A tryptophan closes the target's chain, right after an aspartate, and that is where we begin. The target is DNA phosphorothioation-associated protein 4 from Cyanobacteriota, possibly just one domain of it, and our binder is a nanobody. Every structure and binding effect here is computed, not measured.

Here is the target: MAFKNFRMRRDAENWFSHIQDQKPIRTKFDLYYFCLMVGLATGRKSEPAKRCPEFTDFTDNFVSEYRPYQRLIIGLLIRAELSRLGVSVMEKDEVRKIFVDLVNPQNPTNLTDMGMDRLNEYSSGGYDYLAEKLDSKPYHVEEFLRTYAKLLRGAIEQNSDW

And here is the starting nanobody: QVQLQESGGGLVQAGGSLRLSCTTSGFNVNNYNISWFRQAPGEEREFVGRIKPSSGSTRYADSVKGRFTISRDNAKNTFYLQMNSLKTEDTAVYYCAAKDSTSAMYYWGQGTQVTVSS

Predicted structure:
């Protein structure tokens, strides 16, 4: 039995190549997470394979450093999907349908295959957003992190429902 | 009572332009976000764009960014969706919706059909 993997585009990996080995960045999941959070905050979504035919399927589960945030990440995924579909949290039946499509407690990630695909699409869209907002790939991790924090905060404020 | 009514839909050739209107009544628009959604047959409804009337701030789905623009008239009770460089995949029923900032409830118009021919 094989679970769908976290997927990262080769162009995104290359874009991070100068900072990927600089502390505090430790793993490829850290880079994926930067893209994912911005994607979920902006609602930017794209199919990774259509954007870049070369990609890495790099793990089939949340890595240990991110296990404590698993429910938060899934919650943010659900919120992003509600906004995309125009579904209010008060529409309980419609919210339940979205949960059933994306969440499976029997899987190690608690995500269905569709849920994993959607997460990868938001990470792909988040990379697209980063590449658009910065003129060039980052060279220094401290400068990247400062810029990223401002971009993410601005995205949350600009794209919030209120 | 919150009311929204779309108009301006029709048939247009690919590459063409069309402007949709959303007339609002029965609420203070500054307490709401005004959004456009669309739904093609057999597909899920999808977000197109949103304006915050209080600030004028806009947001667009990636599939329409750079081609579609949301604006508000001088009387401030009508909102527009300007659609440029239309593609056949833009064919759908377009809805405007108001989302209450407090209750998070959406209030929907009846929709207007846009058909883009190749």

Numbering runs sequentially along each chain, with no antibody scheme. Substitutions are always in the binder, and each variant is built on the best design so far, the parent.

We start with Asn33Leu and Arg59Gln. In CDR1, Asn33 hydrogen-bonds to that closing target pair, Asp161 and Trp162. In CDR2, Arg59 bonds to the target's Thr42 backbone and Asn159. In predicted standing, this variant falls far below the parent. No reliable pose emerges. Lost hydrogen bonds may be responsible, but we cannot separate the two substitutions.

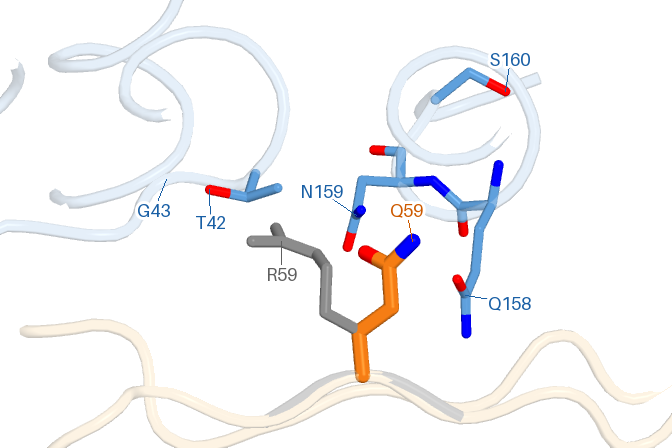
Arg59Gln laid onto the parent's pose, with the old side chain gray, the new one orange, and target residues including Thr42 and Asn159 blue. In every panel, a dashed line is a polar contact in that particular model; the discussion ignores those that don't recur across predictions.

Next is Ser57Gln, at a CDR2 serine that grazes the target's Gln158. Judged against the parent, it leaves predicted binding about the same. Glutamine also only brushes Gln158, suggesting a peripheral position, and serine stays.

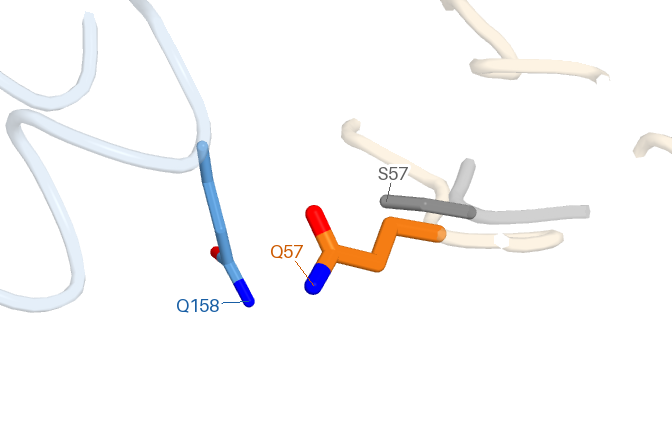
Ser57Gln beside target Gln158.

In CDR3, Ala104Phe replaces a residue whose backbone hydrogen-bonds to the target's Ser88. Modeling suggests that the binder loses affinity. It cannot be placed with confidence, perhaps because a large, rigid ring fits poorly here.

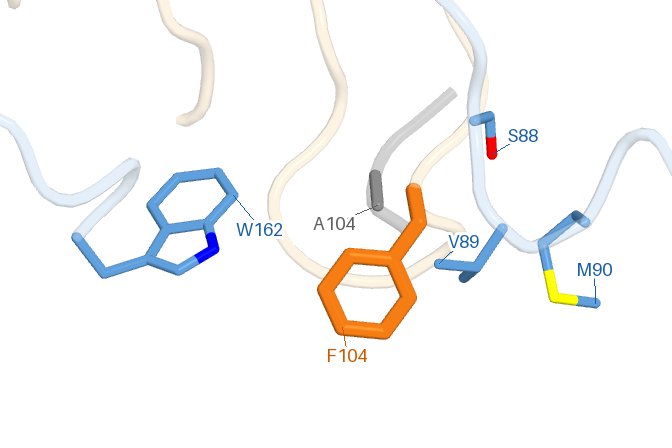
Ala104Phe with target Ser88, Val89, Met90 and Trp162.

Now take Asn33Ala with Ser101Arg. Asn33 has its hydrogen bonds to the target's tail, while Ser101, in CDR3, rests against Trp162. The pair is predicted to outperform the parent, and both carry forward. Ala33 nestles against Asp161 and Trp162, and Arg101 keeps the tryptophan contact. The binder's Pro53 now meets that ring too, and its Arg50 forms a salt bridge with Asp161. A smaller residue 33 may let the tail settle closer, though neither substitution can take sole credit.

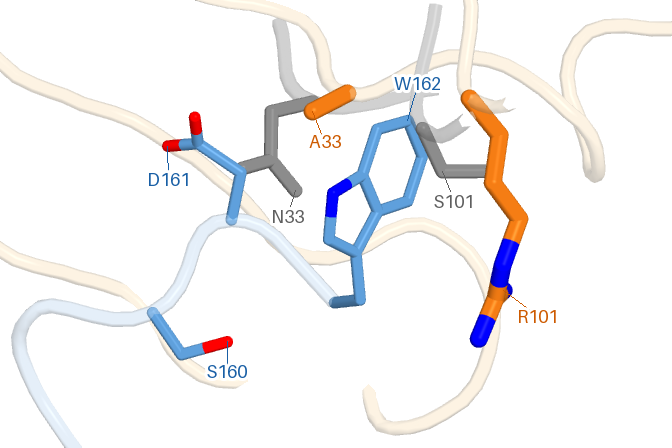
Asn33Ala and Ser101Arg around target Ser160, Asp161 and Trp162.

Then come Arg59Thr and Asp100Val. Arg59 reaches the target's Thr42, Gln158 and Asn159, whereas Asp100, in CDR3, hardly meets Trp162. Against the parent, these confer greatly diminished predicted binding. Thr59 holds no lasting contact and Val100 stays marginal, and new hydrogen bonds from the binder's Lys52 apparently cannot compensate. Threonine is probably too short, though valine may share the blame.

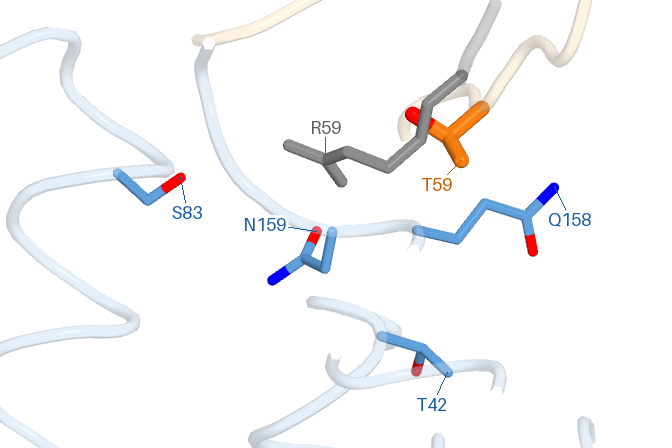
Arg59Thr with target Thr42, Ser83, Gln158 and Asn159.

With Ala104Thr we return to the backbone bond to target Ser88. Modeling suggests a large loss of affinity. There is no dependable pose to inspect, but threonine branches right beside the backbone and might distort the loop.

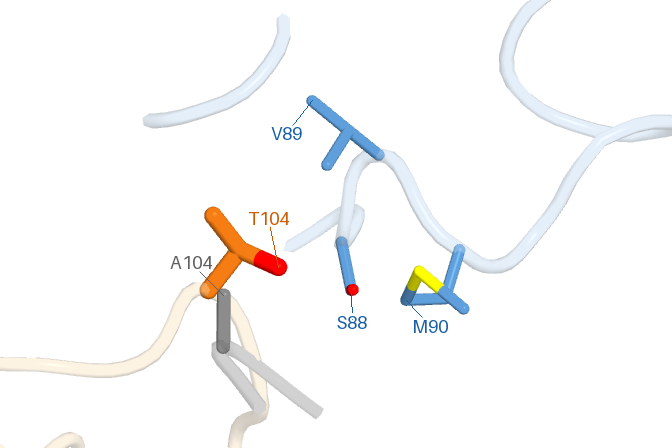
Ala104Thr near target Ser88, Val89 and Met90.

Ala104Leu changes that same partner of Ser88. Its computed standing is above the parent's, so leucine carries forward. The backbone bond survives, and elsewhere the binder's Lys65 gains a salt bridge with target Glu132. These contacts do not clearly explain the gain. Leucine, more flexible than phenylalanine and branched farther out than threonine, may simply fit more easily.

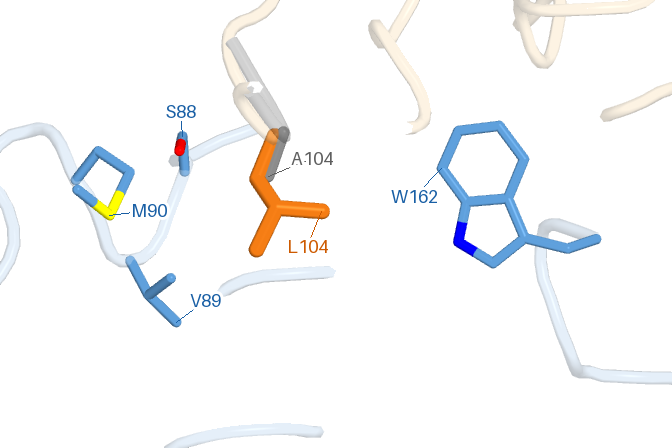
Ala104Leu with target Ser88, Val89, Met90 and Trp162.

Next door, Met105Glu replaces a side chain lying against the target's Glu91. Judged against the parent, it weakens predicted binding. Glu105 leans on target Met90 instead, plausibly because the two glutamates repel.

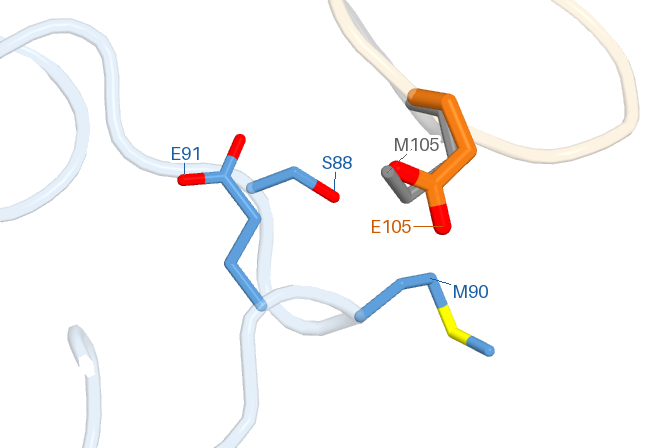
Met105Glu beside target Ser88, Met90 and Glu91.

What about Ala33Phe, where alanine touches the target's Asp161 and Trp162? Modeling suggests that affinity drops sharply. Phenylalanine contacts Ser160 and Asp161 but misses the tryptophan, and the binder's Arg50 loses its salt bridge. The ring probably crowds the tail out of position.

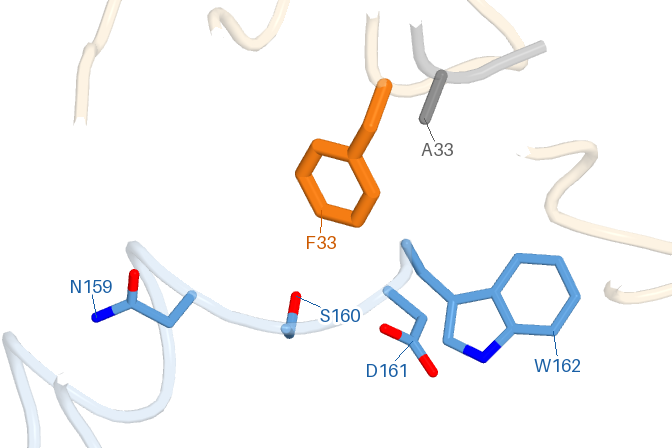
Ala33Phe with target residues Asn159 through Trp162.

Tyr106Leu changes a CDR3 tyrosine that lies along the target's Gly86, Val87 and Ser88. The variant is predicted to underperform the parent by a wide margin. Leucine only skims that loop, and several contacts elsewhere disappear. A broad, flat ring seems better suited to covering this stretch.

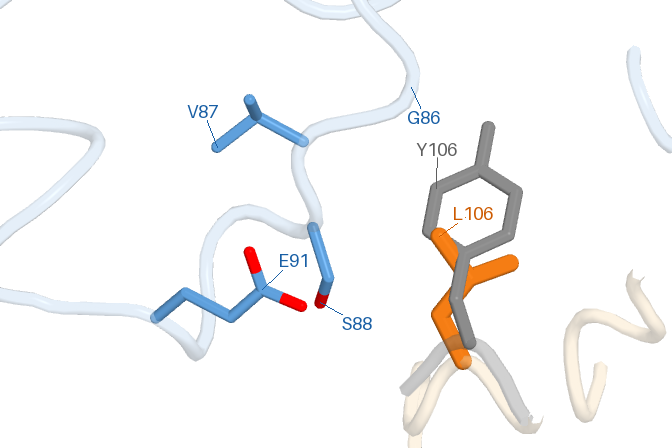
Tyr106Leu with target Gly86, Val87, Ser88 and Glu91.

Tyr106Arg replaces the same tyrosine on the same loop. Compared with the parent, it confers much poorer predicted binding. No convincing pose is found, and a flexible, charged chain is presumably no substitute for the aromatic face.

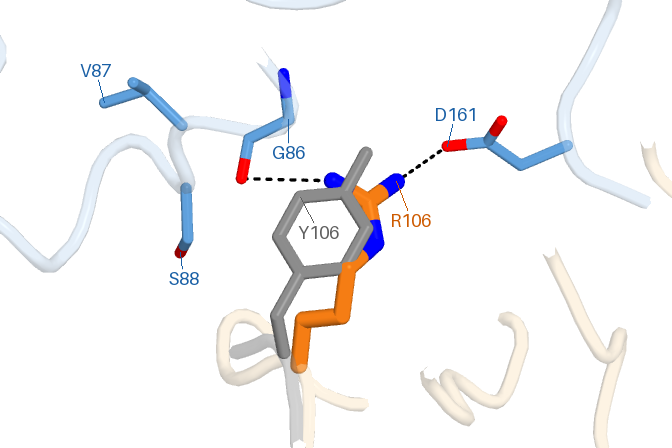
Tyr106Arg with target Gly86, Val87, Ser88 and Asp161.

Now consider Ala33Gly with Arg59Tyr. Alanine sits against the target's Asp161 and Trp162, and arginine bonds to its Thr42 and Asn159. Modeling suggests that the binder gives up affinity. Tyr59 keeps the Thr42 backbone bond and rests against Thr42 and Asn159, while Gly33 scarcely reaches the tail. The missing methyl group is a suspect, although this variant alone cannot tell us.

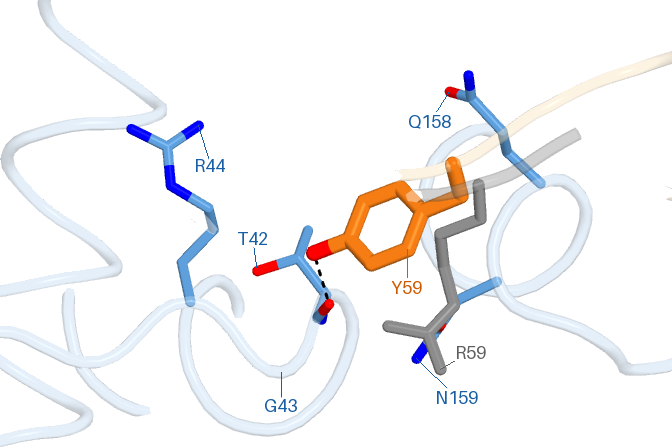
Arg59Tyr among target Thr42, Arg44, Gln158 and Asn159.

Pro53Ala alters a CDR2 proline that, in this parent, only brushes the target's Asp161 and Trp162. In predicted standing, it trails the parent. Ala53 makes no stable contact, and the binder's Ala33 loses touch with Trp162. Proline's rigidity may help shape the surface that receives the tail.

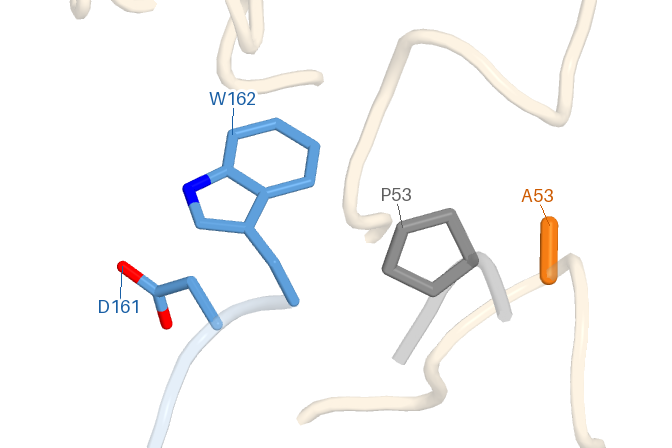
Pro53Ala near target Asp161 and Trp162.

Arg50Lys and Tyr106His come together. Arg50, in CDR2, bonds to the target's backbone at Gln158 and Ser160 and pairs with Asp161, while Tyr106 covers Gly86 through Ser88. Judged against the parent, predicted binding is greatly diminished. Lysine keeps the salt bridge but bonds to the Asn159 backbone instead, and histidine touches only Ser88. Either the loss of arginine's forked hydrogen-bonding group or the smaller ring could be responsible.

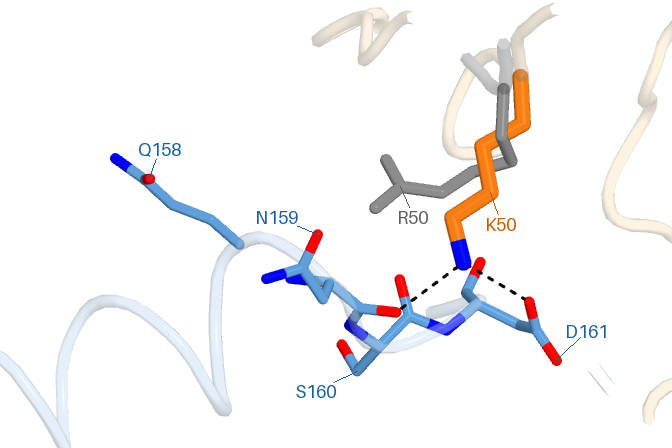
Arg50Lys with target residues Gln158 through Asp161.

Here is Arg59Tyr by itself, replacing the arginine bonded to target Thr42 and Asn159. Modeling suggests that the binder gains affinity, and tyrosine is kept. It preserves the Thr42 backbone bond and lies against Thr42, Gln158 and Asn159. Tyrosine probably offers both reach and packing surface, which glutamine and threonine would struggle to match. This also points to glycine as the liability in the earlier pairing.

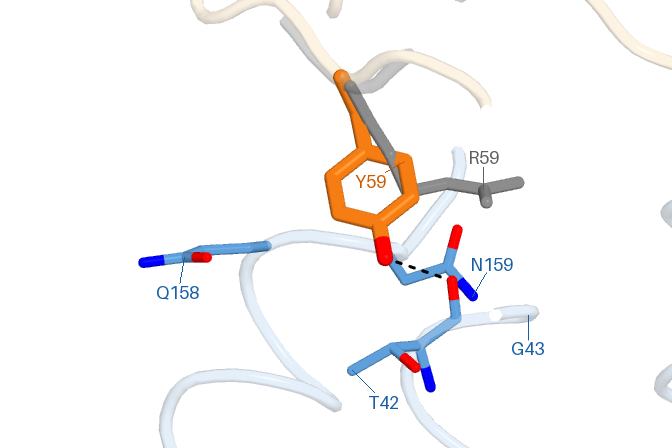
Arg59Tyr with target Thr42, Gly43, Gln158 and Asn159.

Our best design therefore carries Asn33Ala, Arg59Tyr, Ser101Arg and Ala104Leu. It is predicted to bind far better than the start, with a confidently modeled interface.

Its sequence is: QVQLQESGGGLVQAGGSLRLSCTTSGFNVNNYAISWFRQAPGEEREFVGRIKPSSGSTYYADSVKGRFTISRDNAKNTFYLQMNSLKTEDTAVYYCAAKDRTSLMYYWGQGTQVTVSS

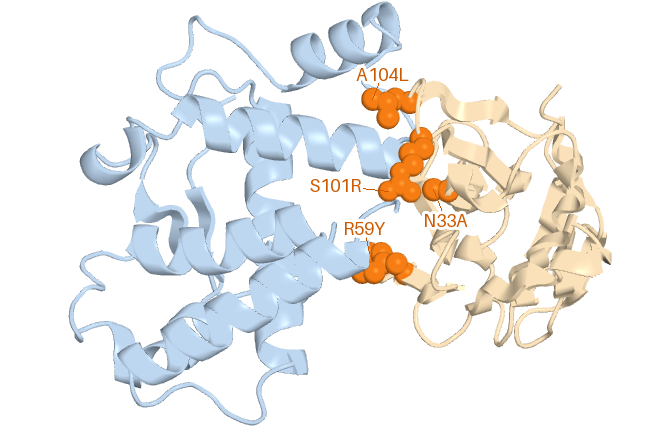
The whole final complex, with the target pale blue, the binder pale orange, and side chains that differ from the start as orange spheres.

So what does this target want? At its tail, the predictions favor alanine at binder position 33, positive charges from Arg50 and Lys99 for Asp161, and packing around Trp162 that includes Pro53 and Arg101. At position 59, they favor a long hydrogen-bonding side chain spanning target Thr42 and Asn159, with tyrosine the best of those tried.

Along the target's stretch from Arg84 to Glu91, they favor the binder's aromatic Tyr106, leucine at 104 and uncharged methionine at 105. Framework residues Phe37, Glu44, Arg45, Phe47 and Trp108 also hold this stretch, though none is varied here.

And they argue against a bulky ring or glycine at 33, alanine at 53, threonine or phenylalanine at 104, a negative charge at 105, and giving up the tyrosine at 106.